# Shaping a nanobody against the pyocin activator PrtN

A lone tyrosine stands out among the charged and aliphatic side chains of a largely helical site on PrtN, a pyocin activator protein from Alteromonadales. This protein is the target, and the binder is a nanobody of 117 residues.

Target sequence: MEKSQLDELTNDIERELYSYIGPLLFGKHLYAALGFSSHDAFRQALSRKTIPVEIFTLPNRRGRFALSREVARWLASERLKPKRIKEEIQT

Starting nanobody: QLQLVESGGGLVQAGGSLRLSCTASGSTILMGWFRQGPGKEREFVAYIFSKSGNTYYADSVKGRFTISRDNAKNTLYLQMNSLKSEDTAVYYCAALAVTPDALQFVWGKGTRVTVSS

The two are predicted to dock like this:
């Protein structure tokens, strides 16, 4: 997949995530999108710093968050390109 | 959980055509096709977005394959024309689904396409 196609794919995924979920992913939407089967698996990867996108917290809100754009970029570049299925994911 | 059921695979002569189908059991935001040839890694073929209808193709299939979707039947199609022996593979339907509980990328079981000379 060419870089320009990858950029367009990323923009389309982000647009859909905004439409269905919003600008932030959290909870089950976040960890399932990153390929984790459970919250515990996600927490283990977080403590090992093996999560492929930036994870952050917000003031006065519980839990971990990621920008939908960053998850969209990762999905486009890593998960939707099959010969890279396991390259950057460590579970 | 989202289920994907492929059909339409088979044996076809080079230069021929074949149409693959995939029926999804639920809502999707993105559906597509991948394939895995003998001794090769699984590779991207095409995607289509459910809402916008935007499409993406691998360079190796542009102009020969057409992805489409029937929203009323919740069914994805791949029209394959001008088939070559290099197109021999198991073809997998794939989808990115959003449910109240999850955002998931899901694979079907695959359907075999063999292109003979």
């Amino acid at each position: 997949m060419e870089k320009s196609q990858l950029d367009e794919l990323t923009n389309d995924i982000e647009r859909e995530l905004y439409s269905y979920i919003g600008p932030l992913l959290f909870g089950k939407h976040l960890y399932a999108a990153l390929g984790f089967s459970s919250h515990d698996a996600f927490r283990q990867a977080l403590s090992r710093k093996t999560i492929p996108v930036e994870i952050f917290t917000l003031p006065n809100r519980r839990g971990r968050f990621a920008l939908s754009r960053e998850v969209a970029r990762w999905l486009a570049s890593e998960r939707l390109k099959p010969k890279r299925i396991k390259e950057e994911i460590q579970t | 959980q989202l289920q994907l059921v492929e059909s339409g695979g088979g044996l076809v002569q080079a230069g021929g055509s074949l149409r693959l189908s995939c029926t999804a059991s639920g809502s999707t935001i993105l559906m597509g096709w991948f394939r895995q040839g003998p001794g090769k890694e699984r590779e991207f073929v095409a995607y289509i977005f459910s809402k916008s209808g935007n499409t993406y193709y691998a360079d190796s299939v542009k102009g020969r394959f057409t992805i489409s979707r029937d929203n009323a039947k919740n069914t994805l199609y791949l029209q394959m024309n001008s088939l070559k022996s290099e197109d021999t593979a198991v073809y997998y339907c794939a989808a990115l689904a959003v449910t109240p509980d999850a955002l998931q990328f899901v694979w079907g079981k695959g359907t075999r396409v063999t292109v003979s000379s």

All structures and outcomes here are computational predictions, and none has been confirmed by experiment. Residues are numbered sequentially along each chain, not by an antibody scheme. Each round makes changes to the reference, the best nanobody so far.

## Round 1: F49M

In simulations of the complex, the F49M variant binds more favorably than the starting design, which has no reliably predicted pose. M49, in the binder's second complementarity-determining region (CDR2), rests against target D12 and I13. A flexible methionine may fit this helix better than a rigid ring. F49M is carried forward.

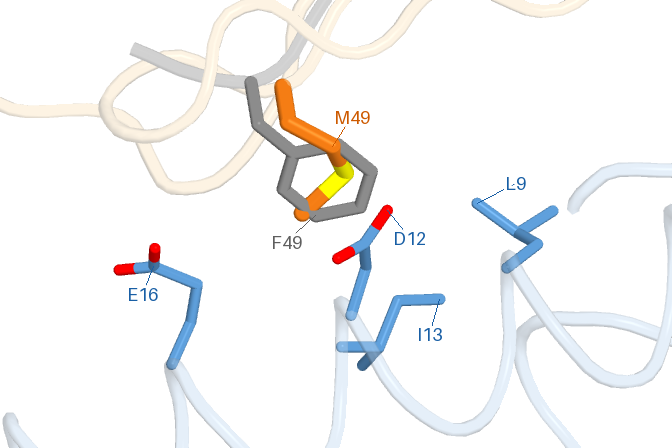
F49M is shown with the old side chain in gray, the new one in orange, and target L9, D12, I13 and E16 in blue. In every panel, a dashed line is a polar contact in that particular model; the text goes by what most predictions agree on, which may be fewer bonds.

## Round 2: M49H/V98W

With M49H/V98W in place, the target is predicted to be engaged less well than by the reference. Beforehand, M49 meets target D12 and I13, and V98 in CDR3 meets target Y20. Afterward, the binder cannot be placed with confidence. Either the polar histidine or the bulky tryptophan could be responsible, and neither is kept.

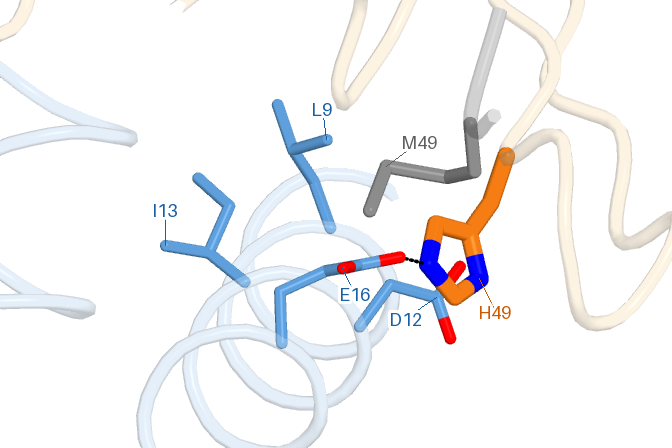
M49H is shown with target L9, D12, I13 and E16.

## Round 3: K51R/N54H

If the binder takes on K51R/N54H, its engagement is expected to improve. K51 lies against target E16 and Y20 and hydrogen-bonds to S19. Arginine keeps that bond and forms a salt bridge with E16. H54 preserves the asparagine's hydrogen bond to target D12 and adds packing against E8.

Nearby, binder Y56 gains contacts with target Q5 and L9, although M49 loses target I13. The pair seems to complement this acidic helix better, and both changes enter the reference.

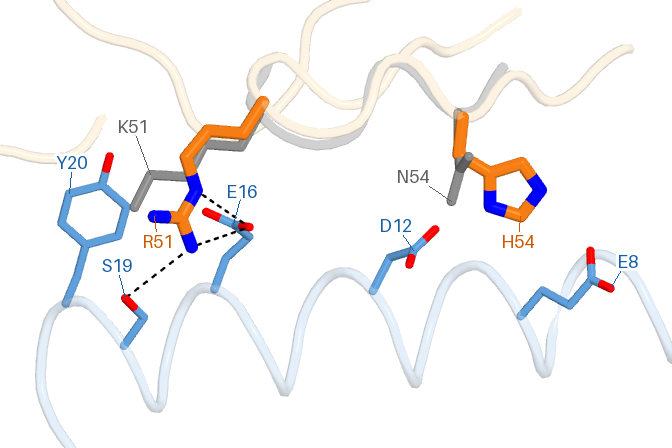
K51R/N54H is shown with target E8, D12, E16, S19 and Y20.

## Round 4: S52N/L103F

The modelled S52N/L103F variant binds more favorably than the reference. S52 has no stable partner, whereas the longer asparagine hydrogen-bonds to target D12. In CDR3, L103 touches target L17, H29 and A33. Phenylalanine extends this packing to A32 and L75, though a backbone hydrogen bond with A33 is no longer seen.

Binder F44 and Y47 also gain contacts with target P82 and L80, respectively. The benefit could be polar, hydrophobic or both, and the two changes are retained together.

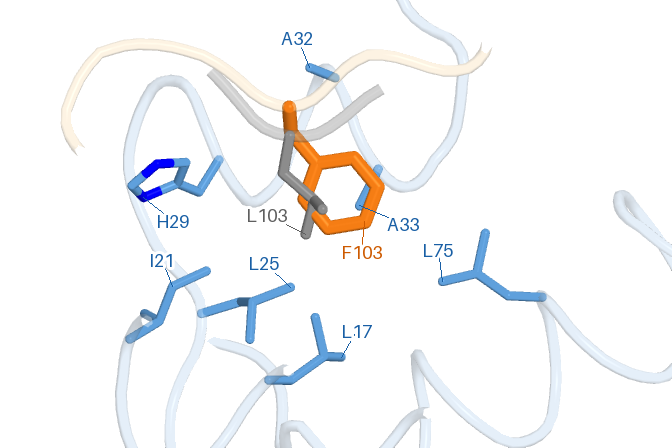
L103F is shown with target L17, I21, L25, H29, A32, A33 and L75.

## Round 5: T99S

With T99S in place, predicted engagement is about as good as the reference's. Both residues hydrogen-bond to target H29 through the backbone, which suggests that threonine's extra methyl group contributes little. The reference keeps T99.

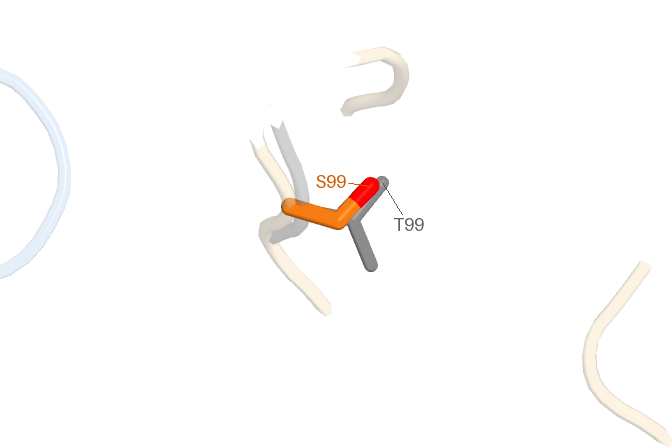
T99S is shown with no target residue near enough to draw.

## Round 6: F103N

If the binder takes on F103N, its engagement is expected to suffer. Asparagine hydrogen-bonds to target H29 and the A33 backbone and still touches A32 and A33, but it gives up the ring's contacts with L17 and L75. Polar bonds apparently cannot replace that hydrophobic packing, even with a new salt bridge from binder D101 to target K28. F103 stays.

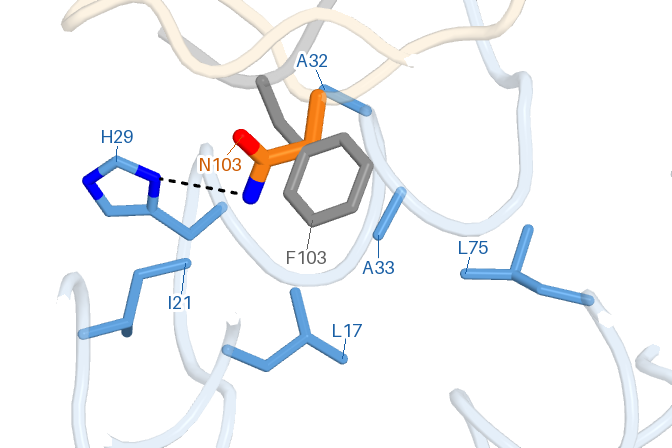
F103N is shown with target L17, I21, H29, A32, A33 and L75.

## Round 7: I29F/F103W

In simulations, the I29F/F103W variant binds far less favorably than the reference. In CDR1, F29 meets the same target residues as isoleucine, E16 and Y20. W103 retains target L17 and A33 but loses H29, A32 and L75, while binder V98 and T99 also lose contacts. Tryptophan may be too large to seat properly, although its effect cannot be separated from that of I29F. Both are discarded.

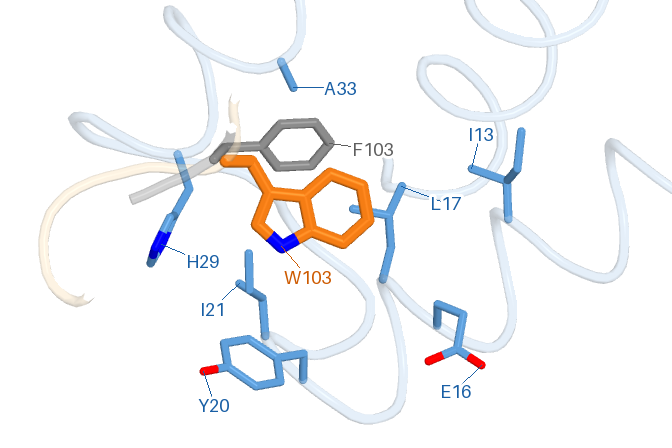
F103W is shown with target I13, E16, L17, Y20, I21, H29 and A33.

## Round 8: Y56N

With Y56N in place, the target is engaged about as well as by the reference, according to the prediction. Y56 lies across target Q5, E8 and L9 and hydrogen-bonds to D12 and the helix backbone. Asparagine instead bonds to Q5 and E8, and the pose shifts.

Binder F44 and Y47 release target P82 and L80, while binder L30, Y47 and H54 gain contacts along the first helix. These gains may offset the losses. The reference is unchanged.

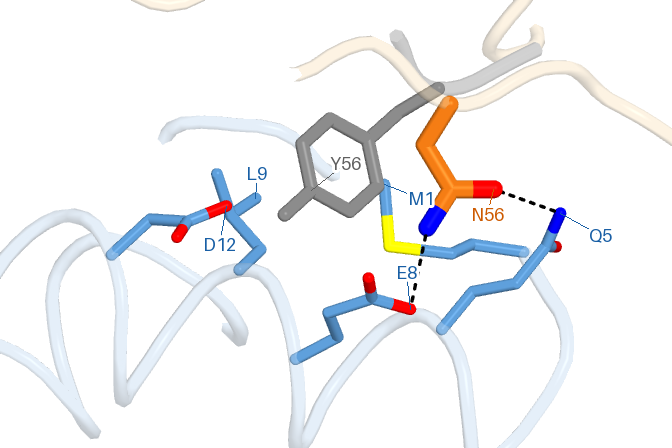
Y56N is shown with target M1, Q5, E8, L9 and D12.

## Round 9: H54R/P100T

If the binder adopts H54R/P100T, its engagement is predicted to weaken. H54 packs against target D12 and hydrogen-bonds to it. Arginine makes a salt bridge there but also approaches the positive target R15, and repulsion may outweigh the gain. T100 keeps the backbone hydrogen bond to target H29, though removing proline could loosen the loop. Neither change is kept.

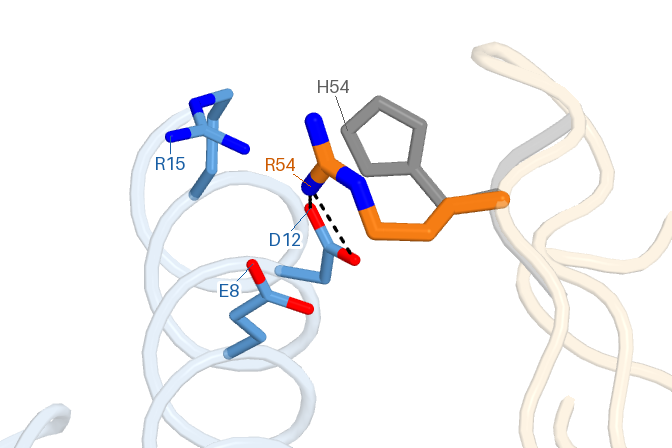
H54R is shown with target E8, D12 and R15.

## Round 10: A102V

In the simulated complex, the A102V variant binds about as favorably as the reference. Either side chain only grazes target H29. Binder V98 and F103 gain contacts with target L17 and I21, respectively, without evident benefit, so A102 remains.

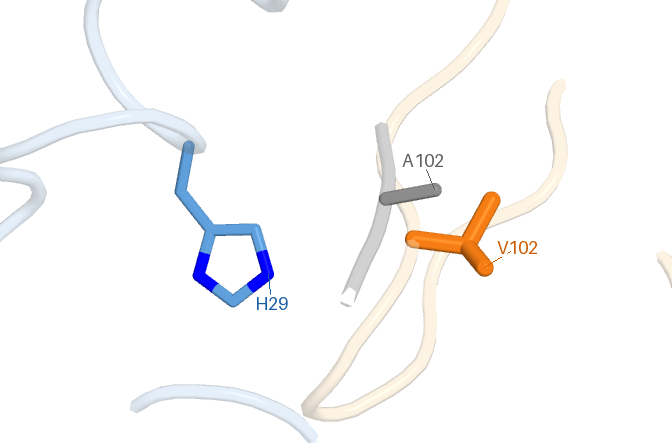
A102V is shown with target H29.

## Round 11: Y56R

With Y56R in place, predicted engagement is far worse than the reference's. Tyrosine's network across target Q5, E8, L9 and D12 shrinks to packing and a salt bridge at E8. The binder shifts and loses contacts with target L80 and P82.

Y56N loses those same contacts at little cost, so they cannot alone explain the drop. Arginine may simply recover less along the first helix. Y56 is retained.

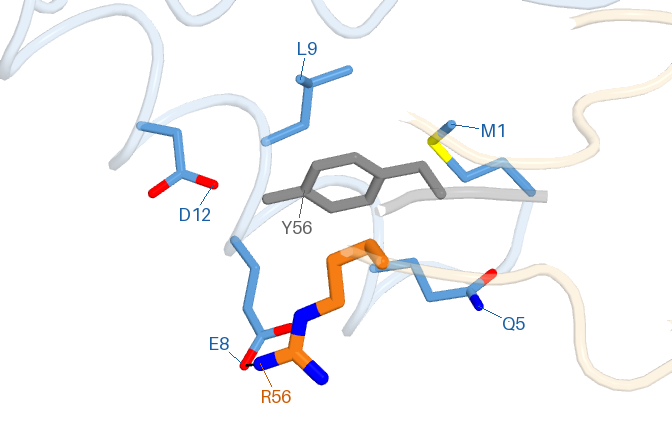
Y56R is shown with target M1, Q5, E8, L9 and D12.

## Round 12: V98M/F103L

If the binder takes on V98M/F103L, its engagement is expected to be impaired. M98 adds target H29 to valine's contacts with Y20 and I21. L103 keeps target L17 and A33 and makes a backbone hydrogen bond to H29, but no longer reaches A32 or L75. Reduced packing at position 103 is a plausible cause, though methionine may contribute. The pair is set aside.

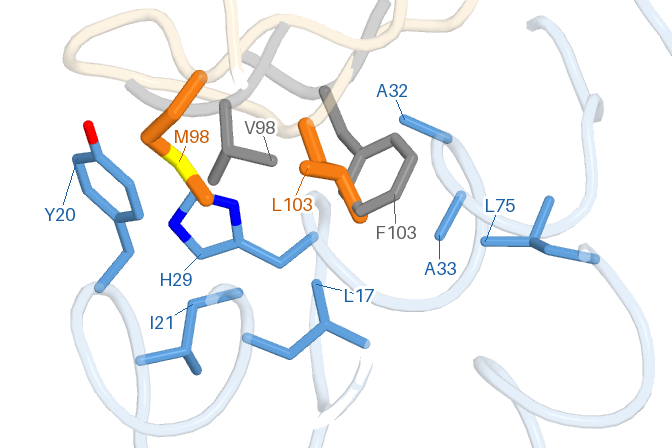
V98M/F103L is shown with target L17, Y20, I21, H29, A32, A33 and L75.

## Round 13: I29K/L30I

In simulations, the I29K/L30I variant binds far less favorably than the reference. I29 normally rests against target E16 and Y20, and L30 brushes target L9 and L80. The variant has no dependable pose, so no new contacts can explain the result. Introducing a charge at a packing position is one possible cause. The reference stands.

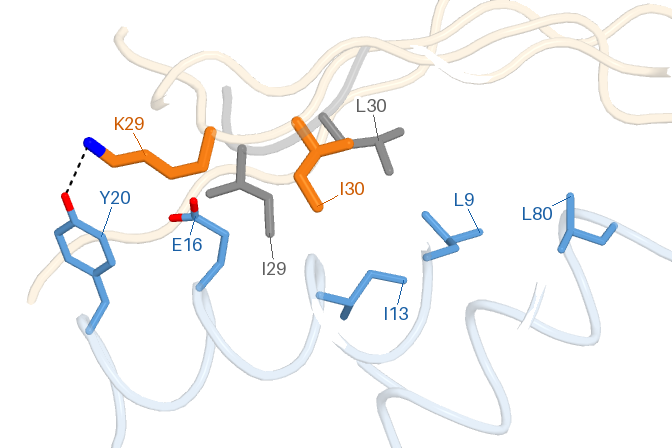
I29K/L30I is shown with target L9, I13, E16, Y20 and L80.

## Round 14: Y47L

With Y47L in place, the target is predicted to be engaged better than by the reference. Y47, at the start of CDR2, touches target L80 and hydrogen-bonds to its backbone. Leucine forgoes that bond and nestles against both L9 and L80, suggesting that an aliphatic side chain suits these two target leucines.

Binder M49, R51 and A102 gain packing against target I13, E16 and K28, respectively, while some CDR3 contacts lapse. Y47L joins the reference.

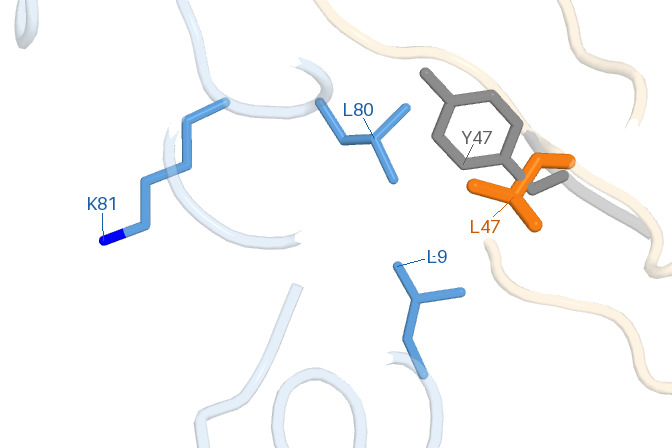
Y47L is shown with target L9, L80 and K81.

## Round 15: R51D

If the binder acquires R51D, its engagement is expected to fall sharply. Arginine's salt bridge with target E16 gives way to two neighboring negative charges. Aspartate does form a salt bridge with target R15 and a backbone hydrogen bond to E16, but these apparently cannot make up for the charge reversal. R51 stays.

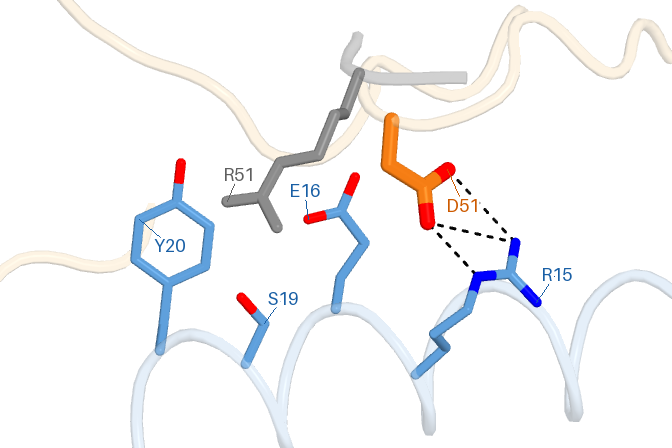
R51D is shown with target R15, E16, S19 and Y20.

## Round 16: V98Y

The modelled V98Y variant binds less favorably than the reference. Tyrosine keeps valine's contact with target Y20 and adds H29. However, binder M49 and R51 lose packing against target I13 and E16, and F103 loses its backbone hydrogen bond with target A33. The larger residue may disturb the fit elsewhere, and V98 is kept.

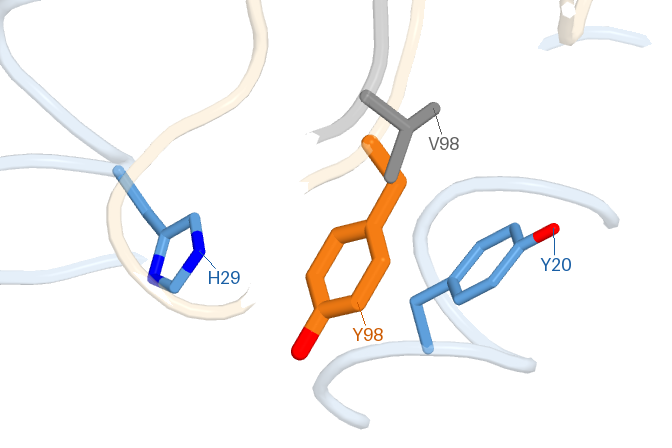
V98Y is shown with target Y20 and H29.

## Round 17: F103I

With F103I in place, computed engagement is worse than the reference's. In the current reference, F103 spans target L17, Y20, I21, L25 and H29. Isoleucine preserves the backbone hydrogen bond with target A33 but loses Y20 and L25. Hydrophobicity seems insufficient without the ring's reach, and the change is dropped.

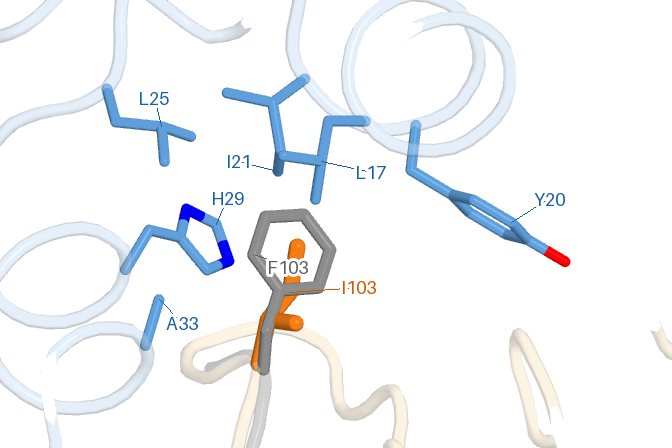
F103I is shown with target L17, Y20, I21, L25, H29 and A33.

## What the predictions favor

The best design is the one from round 14. It carries Y47L/F49M/K51R/S52N/N54H/L103F, has a confidently modelled interface, and is predicted to bind far better than the start.

Final nanobody: QLQLVESGGGLVQAGGSLRLSCTASGSTILMGWFRQGPGKEREFVALIMSRNGHTYYADSVKGRFTISRDNAKNTLYLQMNSLKSEDTAVYYCAALAVTPDAFQFVWGKGTRVTVSS

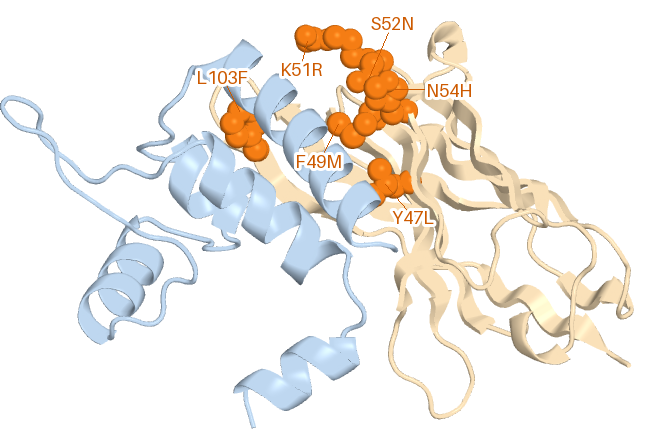
The final complex is shown with the target in pale blue, the binder in pale orange, and side chains that differ from the start as orange spheres.

Along the target's acidic first helix, the predictions favor an arginine at binder position 51 to pair with target E16, and hydrogen-bonding residues at 52, 54 and 56 around target D12. Position 56 accepts asparagine as well as tyrosine, though in a shifted pose.

For the target's nonpolar surfaces, they favor hydrophobic side chains of matching size: leucine at 47 against target L9 and L80, methionine at 49 against target I13, and compact residues at 29 and 98 against target Y20. At 103, phenylalanine is preferred for the patch around target L17 and H29. Positions 99 and 102 tolerate the conservative changes tried.

The predictions argue against aspartate at 51, arginine at 56, a large aromatic at 98, and smaller or polar residues at 103. With less certainty, because they were tried only in pairs, they also disfavor lysine or phenylalanine at 29, histidine at 49, arginine at 54 and tryptophan at 103.